# Designing a nanobody against a Luteibacter DUF4189 domain-containing protein

Target sequence: MLASIGIAALITASCAWAQCATGVNTGGGNCVPPDASGMPGYQPAQGNVPPTPAPVWRDTWGAIVIDSATGGAGTVTDRDTKSDAIRDATRDCESHGATGCKVEMTYYNQCAAVAWGVGGHGIARGPDKAKAEDDAMLSCNESASQCKVVYSGCSLARRVQ

Starting nanobody (VHH), numbered sequentially rather than by an antibody scheme: EVQLVESGGGLVQTGDSLRLSCAASGSTLKIYSMAWFRQAPGKQRELVARVTINGRTDYADFAKVRFTISRDTAKQTVYLQMSSLRPEDTAVYYCAVRALFRSYWGQGTQVTVSS

In silico complex, binder last:
């Protein structure tokens, strides 16, 4: 279920869903901000300089909705809540006339990708588009042929302060 | 990636019929829906008709009686049969297709209906 994301290493293997493009997976689909202690963007305070107040981050959500029988689909990014992302991606799928739209994935503070082939598709999350695409291709190739990436996108934490 | 080739436009007289065609090529993905839109000078682009892979159709109100959309899934081709044409039908007609997360648009074909 889990794919690993290393902080200081090369492009890490994906953790399972709940992985974060911007941070460490804390379990249950939660992600930490990109500048938190222990993250690649962390900068400790310098010497006698007073610390700058930490930025405030807000989660952003994306969703991917597919009608796999017909190839209808919808997606959104940068939504404030999981339920908003699901609602809006479902509306996007339905706006093209699809009636069998189902949520394939939700994600936050990370990227996601879909690969599509003859006989199936693969879907994955990752810390960036490249990792998400690679893992979606691996998933697609487990059961399908002629796979190619048909979607990738990111919903990254947004600095609000 | 997906290429759309529109044909069948031209100059016709009020009351005439015209059949537009649009062939899609270059994609191995299922094309879920195919549609015709039109844009008259100075107006916003508007849906004329849409047909899905399952055969469901949607028509704009102005098109419901006079226009028929149909699709040949094997040839990946959509047709718009327009009858009883009126000068207000004068527009550039665009073919549009949807495959998964992307929409693709043709370059458009001019239809001109003279009095």
């Amino acid at each position: 279920m889990l794919a690993s994301i290393g902080i200081a290493a090369l492009i890490t293997a994906s953790c399972a869903w709940a992985q974060c493009a911007t941070g460490v997976n804390t379990g249950g689909g939660n992600c930490v901000p990109p500048d938190a202690s222990g993250m690649p963007g962390y900068q400790p305070a310098q010497g006698n300089v007073p610390p700058t107040p930490a930025p405030v981050w807000r989660d952003t959500w994306g969703a991917i909705v597919i009608d796999s029988a017909t190839g209808g689909a919808g997606t959104v990014t940068d939504r404030d809540t999981k339920s908003d992302a699901i609602r809006d991606a479902t509306r996007d799928c339905e706006s093209h006339g699809a009636t069998g739209c189902k949520v394939e994935m939700t994600y936050y503070n990370q990227c996601a990708a879909v690969a599509w082939g003859v006989g199936g598709h693969g879907i994955a999350r990752g810390p960036d588009k490249a990792k998400a695409e690679d893992d979606a291709m691996l998933s697609c190739n487990e059961s399908a042929s002629q796979c190619k990436v048909v979607y990738s996108g990111c919903s990254l934490a947004r600095r609000v302060q | 990636e997906v290429q759309l080739v529109e044909s069948g436009g031209g100059l016709v007289q009020t009351g005439d019929s015209l059949r537009l065609s649009c062939a899609a090529s270059g994609s191995t993905l299922k094309i879920y829906s195919m549609a015709w839109f039109r844009q008259a000078p100075g107006k916003q682009r508007e849906l004329v008709a849409r047909v899905t892979i399952n055969g469901r159709t949607d028509y704009a109100d102005f098109a419901k009686v006079r226009f028929t959309i149909s699709r040949d899934t094997a040839k990946q081709t959509v047709y718009l049969q327009m009858s009883s044409l009126r000068p207000e039908d004068t527009a550039v007609y665009y073919c549009a297709v949807r495959a998964l997360f992307r929409s693709y648009w043709g370059q458009g074909t001019q239809v001109t209906v003279s009095s």

All structures and outcomes here are computed, with a modelled interface score standing in for an assay.

## CDR3 and the target helix

What does R98→E + S103→E do to the starting nanobody? In its CDR3, R98 forms a salt bridge with D92 and a hydrogen bond with H96, both on a target helix. S103 only grazes H96.

Prediction: The variant is inferior by the score to the baseline, the best design so far, and has no reliable binding pose. Glutamate at 98 would put a negative charge beside the target's D92, a likely cause, though two substitutions arrive together.

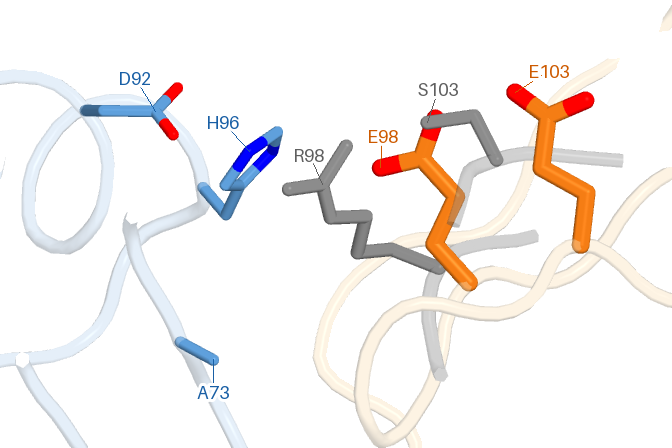
R98→E + S103→E near target A73, D92 and H96, with old side chains gray, new ones orange and target residues blue. Only one of the repeated predictions is pictured each time, with dashes for its possible hydrogen bonds; the text counts only contacts that most of the models share.

How does Y32→T + R50→N + L100→Y + F101→H fare? Y32 in CDR1 rests on target T70, G71, G72 and H96, while R50 in CDR2 brushes S95 and H96. L100 hydrogen-bonds backbone to backbone with target G71 and touches A73, W116 and V150. F101 nestles among target strand residues I64, I66, A73, G74, T75, V114, V150 and Y151.

Prediction: Predicted affinity decreases, and the model cannot place the nanobody with confidence. Polar histidine may suit the largely hydrophobic site of F101 poorly, but any of the four could contribute.

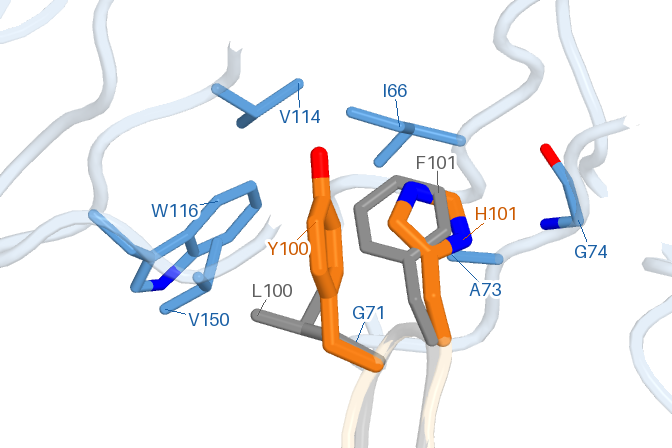
F101→H + L100→Y on the baseline pose, with target I66, A73, V114, W116 and V150.

What about R98→K + A99→L? This keeps a positive charge where R98 meets target D92 and H96, and enlarges A99, which skims target G71.

Prediction: By the score this variant is inferior, and its pose is uncertain. Lysine lacks arginine's flat, multiply hydrogen-bonding tip, so charge alone may be insufficient. The leucine's effect cannot be separated.

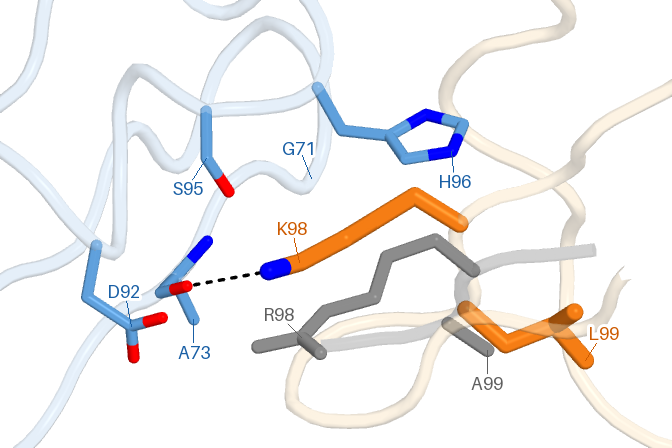
R98→K + A99→L beside target G71, D92 and H96.

Where does L29→F + R98→D + A99→M + L100→F lead? Both leucines lie against target W116 and V150, R98 pairs with target D92, and A99 makes little contact.

Prediction: Predicted affinity decreases, with no dependable pose. An acid again replaces the arginine facing D92, which could mask whatever the other substitutions do.

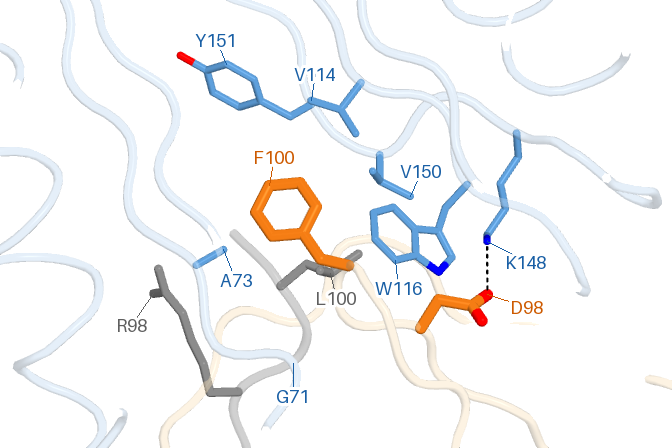
L100→F + R98→D with target G71, A73, W116 and V150.

## CDR1 and the target's glycine-rich stretch

What follows from L29→G + Y32→I? In CDR1, L29 covers target W116 and V150, and the Y32 ring spans target T70, G71, G72 and H96.

Prediction: The variant is inferior by the score and gives no trustworthy pose. Glycine removes a hydrophobic side chain, and branched isoleucine probably lies less well than a ring over the backbone that glycines leave exposed.

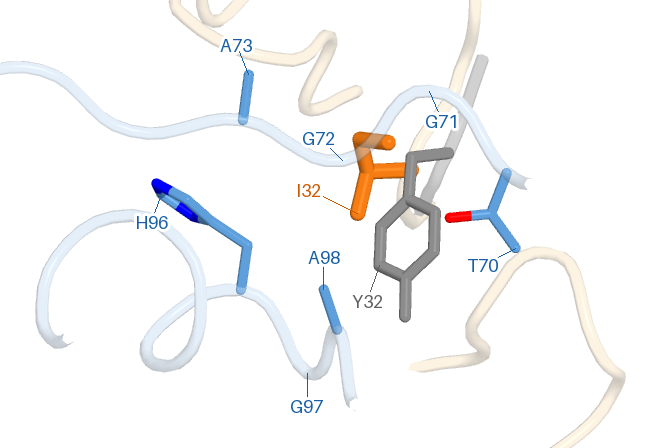
Y32→I on the baseline pose, with target T70, G71, G72 and H96.

How does L29→T + Y32→R + S33→T + F101→L compare? It alters the same two CDR1 contacts, along with S33, at the fringe of target H96, and F101, set among the target strands.

Prediction: Predicted affinity decreases, and the binding mode is unresolved. Losing two aromatic rings and a leucine plausibly costs packing, though no single substitution can be blamed.

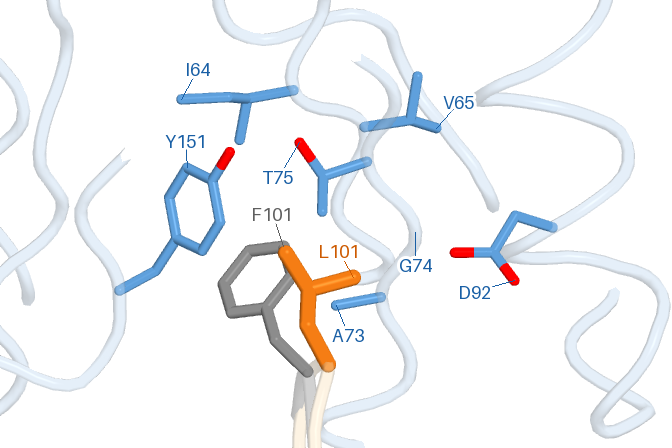
F101→L on the baseline pose, with target I64, A73, G74, T75 and Y151.

What happens with K30→F + Y32→L + R56→Y + R98→Y? K30 hydrogen-bonds to the backbone of target A69, and R56 in CDR2 brushes target G97 and T99. Y32 and R98 both touch target H96, with R98 also bridging to D92.

Prediction: This one is inferior by the score, and no convincing complex emerges. Phenylalanine cannot make lysine's hydrogen bond, nor tyrosine arginine's salt bridge, so the added rings may not repay what is lost.

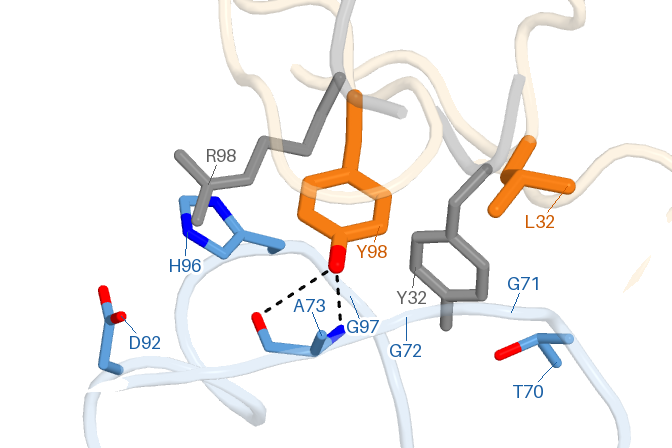
Y32→L + R98→Y near target G71, G72, D92 and H96.

What is the effect of L29→A + T52→P? L29 leans on target W116 and V150, while T52 in CDR2 scarcely reaches target H96.

Prediction: Predicted affinity decreases, and the pose is in doubt. Alanine offers less hydrophobic surface, and proline may distort CDR2. Either could be responsible.

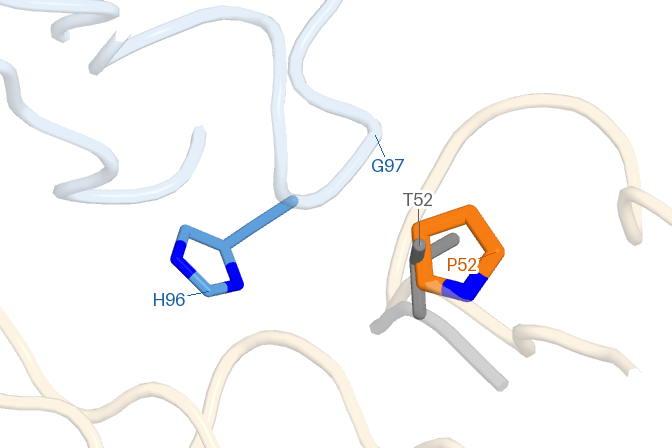
T52→P next to target H96 and G97.

What does Y32→F do alone? It removes the hydroxyl from the ring lying on target T70, G71, G72 and H96.

Prediction: The variant is superior by the score and becomes the baseline. F32 keeps those contacts and adds target loop residues G97 and A98. Without a hydroxyl to accommodate, the ring probably settles more closely between the two stretches of target.

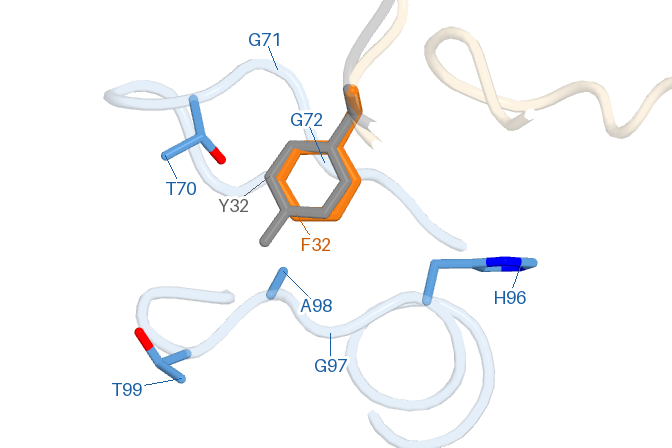
Y32→F with target T70, G71, G72, H96, G97 and A98.

## The strand surface and its rim

How does L29→F + L100→F fare? In the new baseline, L29 touches target V150, and L100 touches target G71, A73, W116 and V150.

Prediction: Predicted affinity increases greatly, and both substitutions carry forward. F29 adds target K148, while F100 keeps the leucine's partners. Nearby, the binder's S33 and T52 gain packing against target H96 as R50 loses its helix contacts.

Broader rings probably cover this hydrophobic surface more fully, though their shares are unknown. The same pair appeared earlier with R98→D + A99→M, which suggests that those companions caused that decrease.

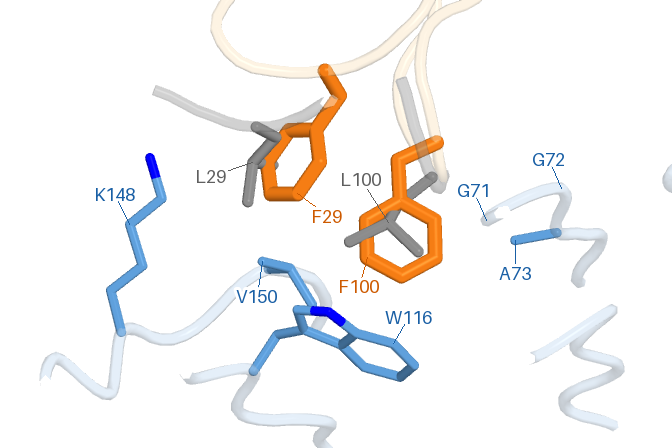
L100→F + L29→F against target G71, A73, W116, K148 and V150.

What comes of F29→I + F32→L? Aliphatic side chains replace the rings on target K148 and V150 and on target T70, G71, G72, H96 and A98.

Prediction: The score rates the variant inferior. I29 makes no lasting contact, and L32 retains only G71 and G72. A new backbone hydrogen bond joins binder I53 to target H96, while R56 loses one to target E94. Both positions seem to benefit from a ring's reach.

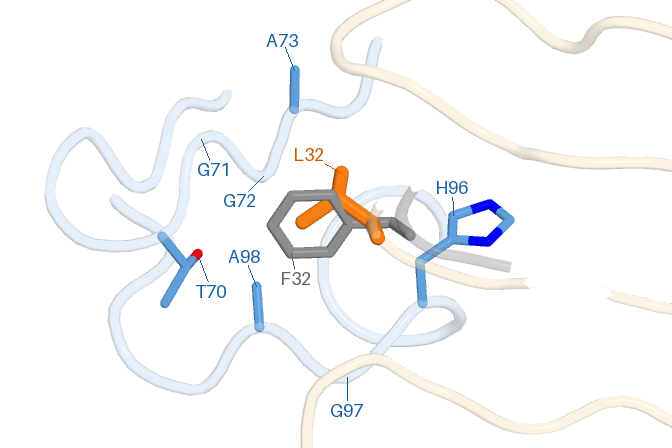
F32→L with target T70, G71, G72, H96 and A98.

What does T28→D change? T28 in CDR1 makes only glancing contact with target K148.

Prediction: Predicted affinity is essentially unchanged, so the baseline stays. D28 forms a salt bridge with K148, but binder N54 and R56 lose hydrogen bonds to the target backbone at G97 and E94. These effects may cancel, and a salt bridge at the rim may gain little over contact with water.

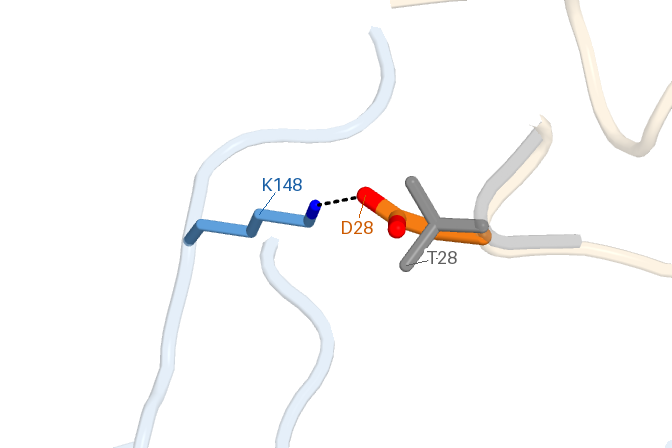
T28→D beside target K148.

And T28→D + D58→E + A99→I + S103→D? T28 grazes target K148 and D58 grazes target S95, while A99 and S103 have no persistent target contact.

Prediction: The variant is superior by the score, and all four substitutions enter the baseline. D28 pairs with K148, and D103 hydrogen-bonds to target H96. E58 remains marginal, and I99 has no stable partner. R50 regains the helix and R56 meets target T99, while S33 and T52 loosen from H96.

Since T28→D alone was neutral, the gain presumably needs at least one of the others. The D103 hydrogen bond is a plausible but unproven source.

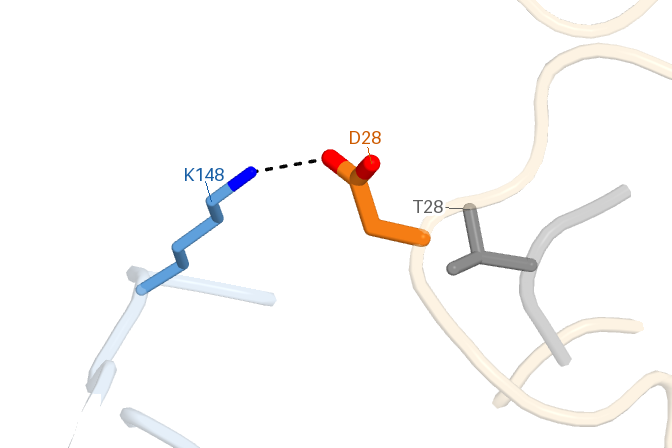
T28→D and target K148.

What results from R98→H + F101→Y? R98 now bridges to target D92, rests on H96 and hydrogen-bonds to the backbone of A73. F101 fills its site around target I64, I66, V114 and Y151.

Prediction: Predicted affinity decreases sharply, leaving no reliable pose. Histidine is shorter than arginine and mostly uncharged, and tyrosine's hydroxyl may crowd the hydrophobic site. Either or both could explain the loss.

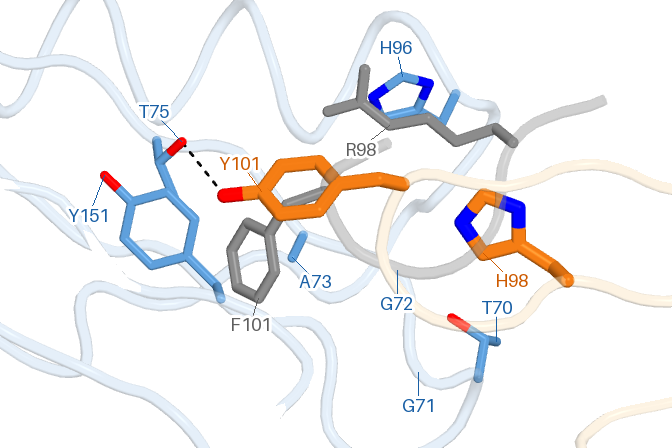
F101→Y + R98→H with target A73, T75, H96 and Y151.

## CDR2, CDR1 and the end of the helix

What does I53→T do? I53 in CDR2 lies just within reach of target loop residue T70.

Prediction: The variant is inferior by the score. T53 touches T70 just as lightly, so the contacts do not explain the result.

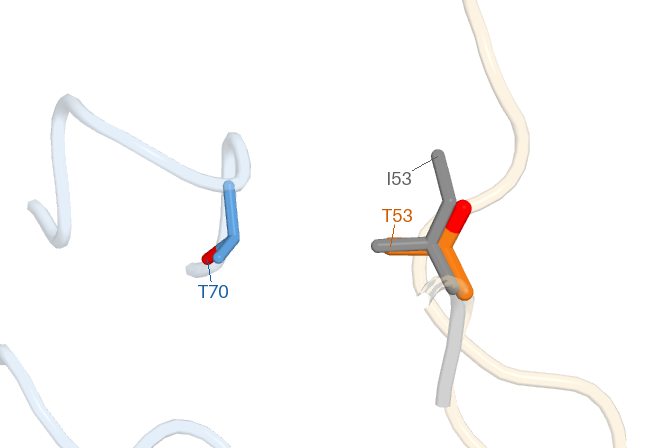
I53→T near target T70.

How does F32→L fare alone? The ring currently touches target T70, G72, H96, G97 and A98.

Prediction: Predicted affinity decreases. L32 reaches only G71 and G72. Binder S33 and T52 gain contact with H96, but F29, R50 and R56 each lose a contact. This isolated substitution suggests that hydrophobicity is not enough at 32, where a flat ring can span both sides of the site.

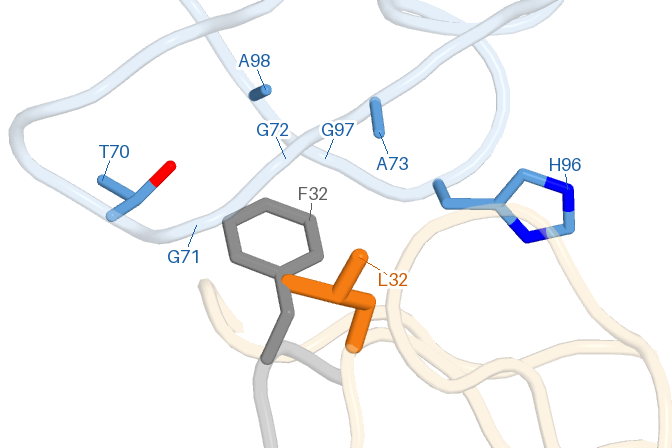
F32→L among target T70, G72, H96, G97 and A98.

What about R50→T? R50 hydrogen-bonds to the backbone of target S95 and lies against H96.

Prediction: By the score, the variant is inferior. T50 has no consistent target contact, probably because threonine is too short to reach the end of the helix.

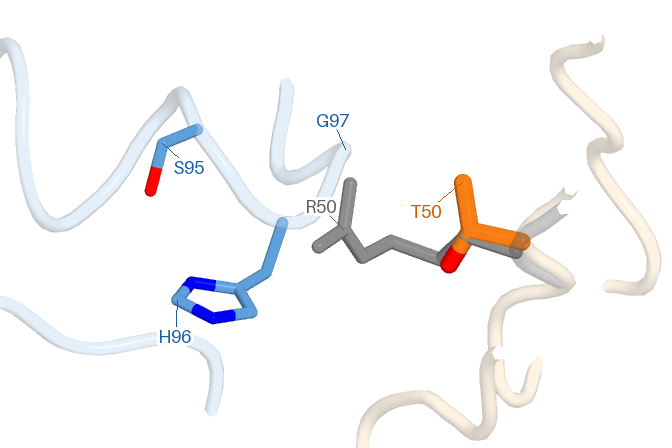
R50→T with target S95, H96 and G97.

Where does D28→W + S33→T + R56→L + R98→K lead? D28 pairs with target K148, S33 skims H96, R56 touches T99, and R98 engages A73, D92 and H96.

Prediction: Predicted affinity decreases steeply. W28 hydrogen-bonds to the backbone of target W116 and takes over K148 and V150 from F29. L56 touches target G97, while T33 and K98 hold no steady contact. Gains by binder K30, I53 and F100 evidently do not compensate. Losing the arginine's network and displacing F29 are both plausible causes.

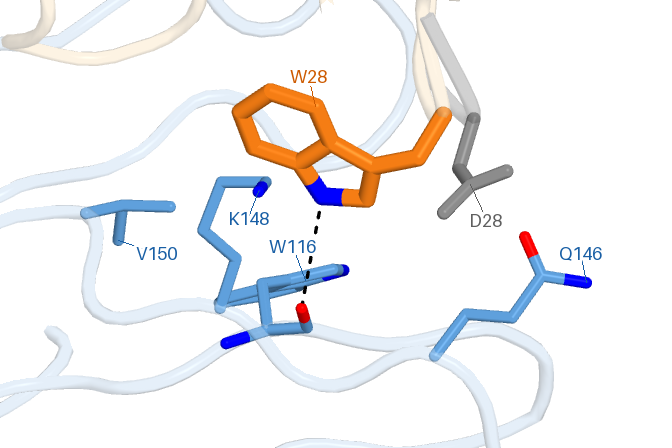
D28→W with the baseline laid onto the new pose, showing target W116, Q146, K148 and V150.

## What this target wants from a binder

The best design carries T28→D + L29→F + Y32→F + D58→E + A99→I + L100→F + S103→D. It is far superior to the start by the score, and its modelled interface is confident.

Its sequence: EVQLVESGGGLVQTGDSLRLSCAASGSDFKIFSMAWFRQAPGKQRELVARVTINGRTEYADFAKVRFTISRDTAKQTVYLQMSSLRPEDTAVYYCAVRIFFRDYWGQGTQVTVSS

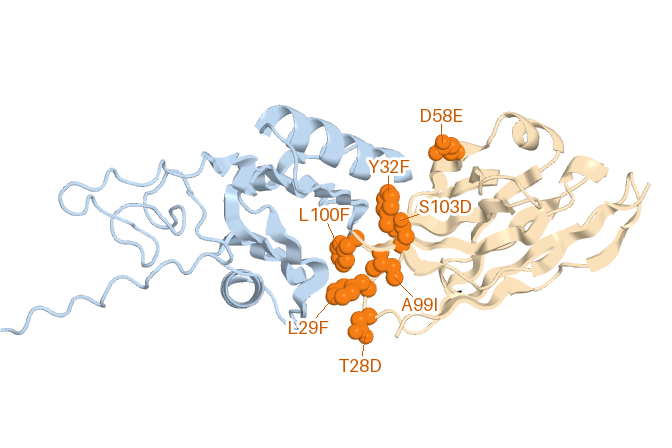
The whole complex, with the target pale blue, the binder pale orange and side chains that differ from the start as orange spheres.

The predictions favor phenylalanine at four binder positions. F101 sits among target I64, I66, V114 and Y151, F29 and F100 cover W116 and V150, and F32 spans T70, G72 and H96 through A98. Single substitutions support this directly only at 32, where phenylalanine outperforms both tyrosine and leucine.

At the target helix, they favor long, hydrogen-bonding arginines: R98 for D92, H96 and the A73 backbone, and R50 for S95 and H96. Every variant replacing R98 or F101 is inferior by the score, although each also carries other substitutions. Aspartates at 28 and 103 complement target K148 and H96, but D28 alone brings no predicted gain.

The predictions argue against acids facing target D92, small or aliphatic replacements for the rings at 29 and 32, and threonine at 50 or 53. They favor keeping R98 and F101 in place while extending aromatic packing around them.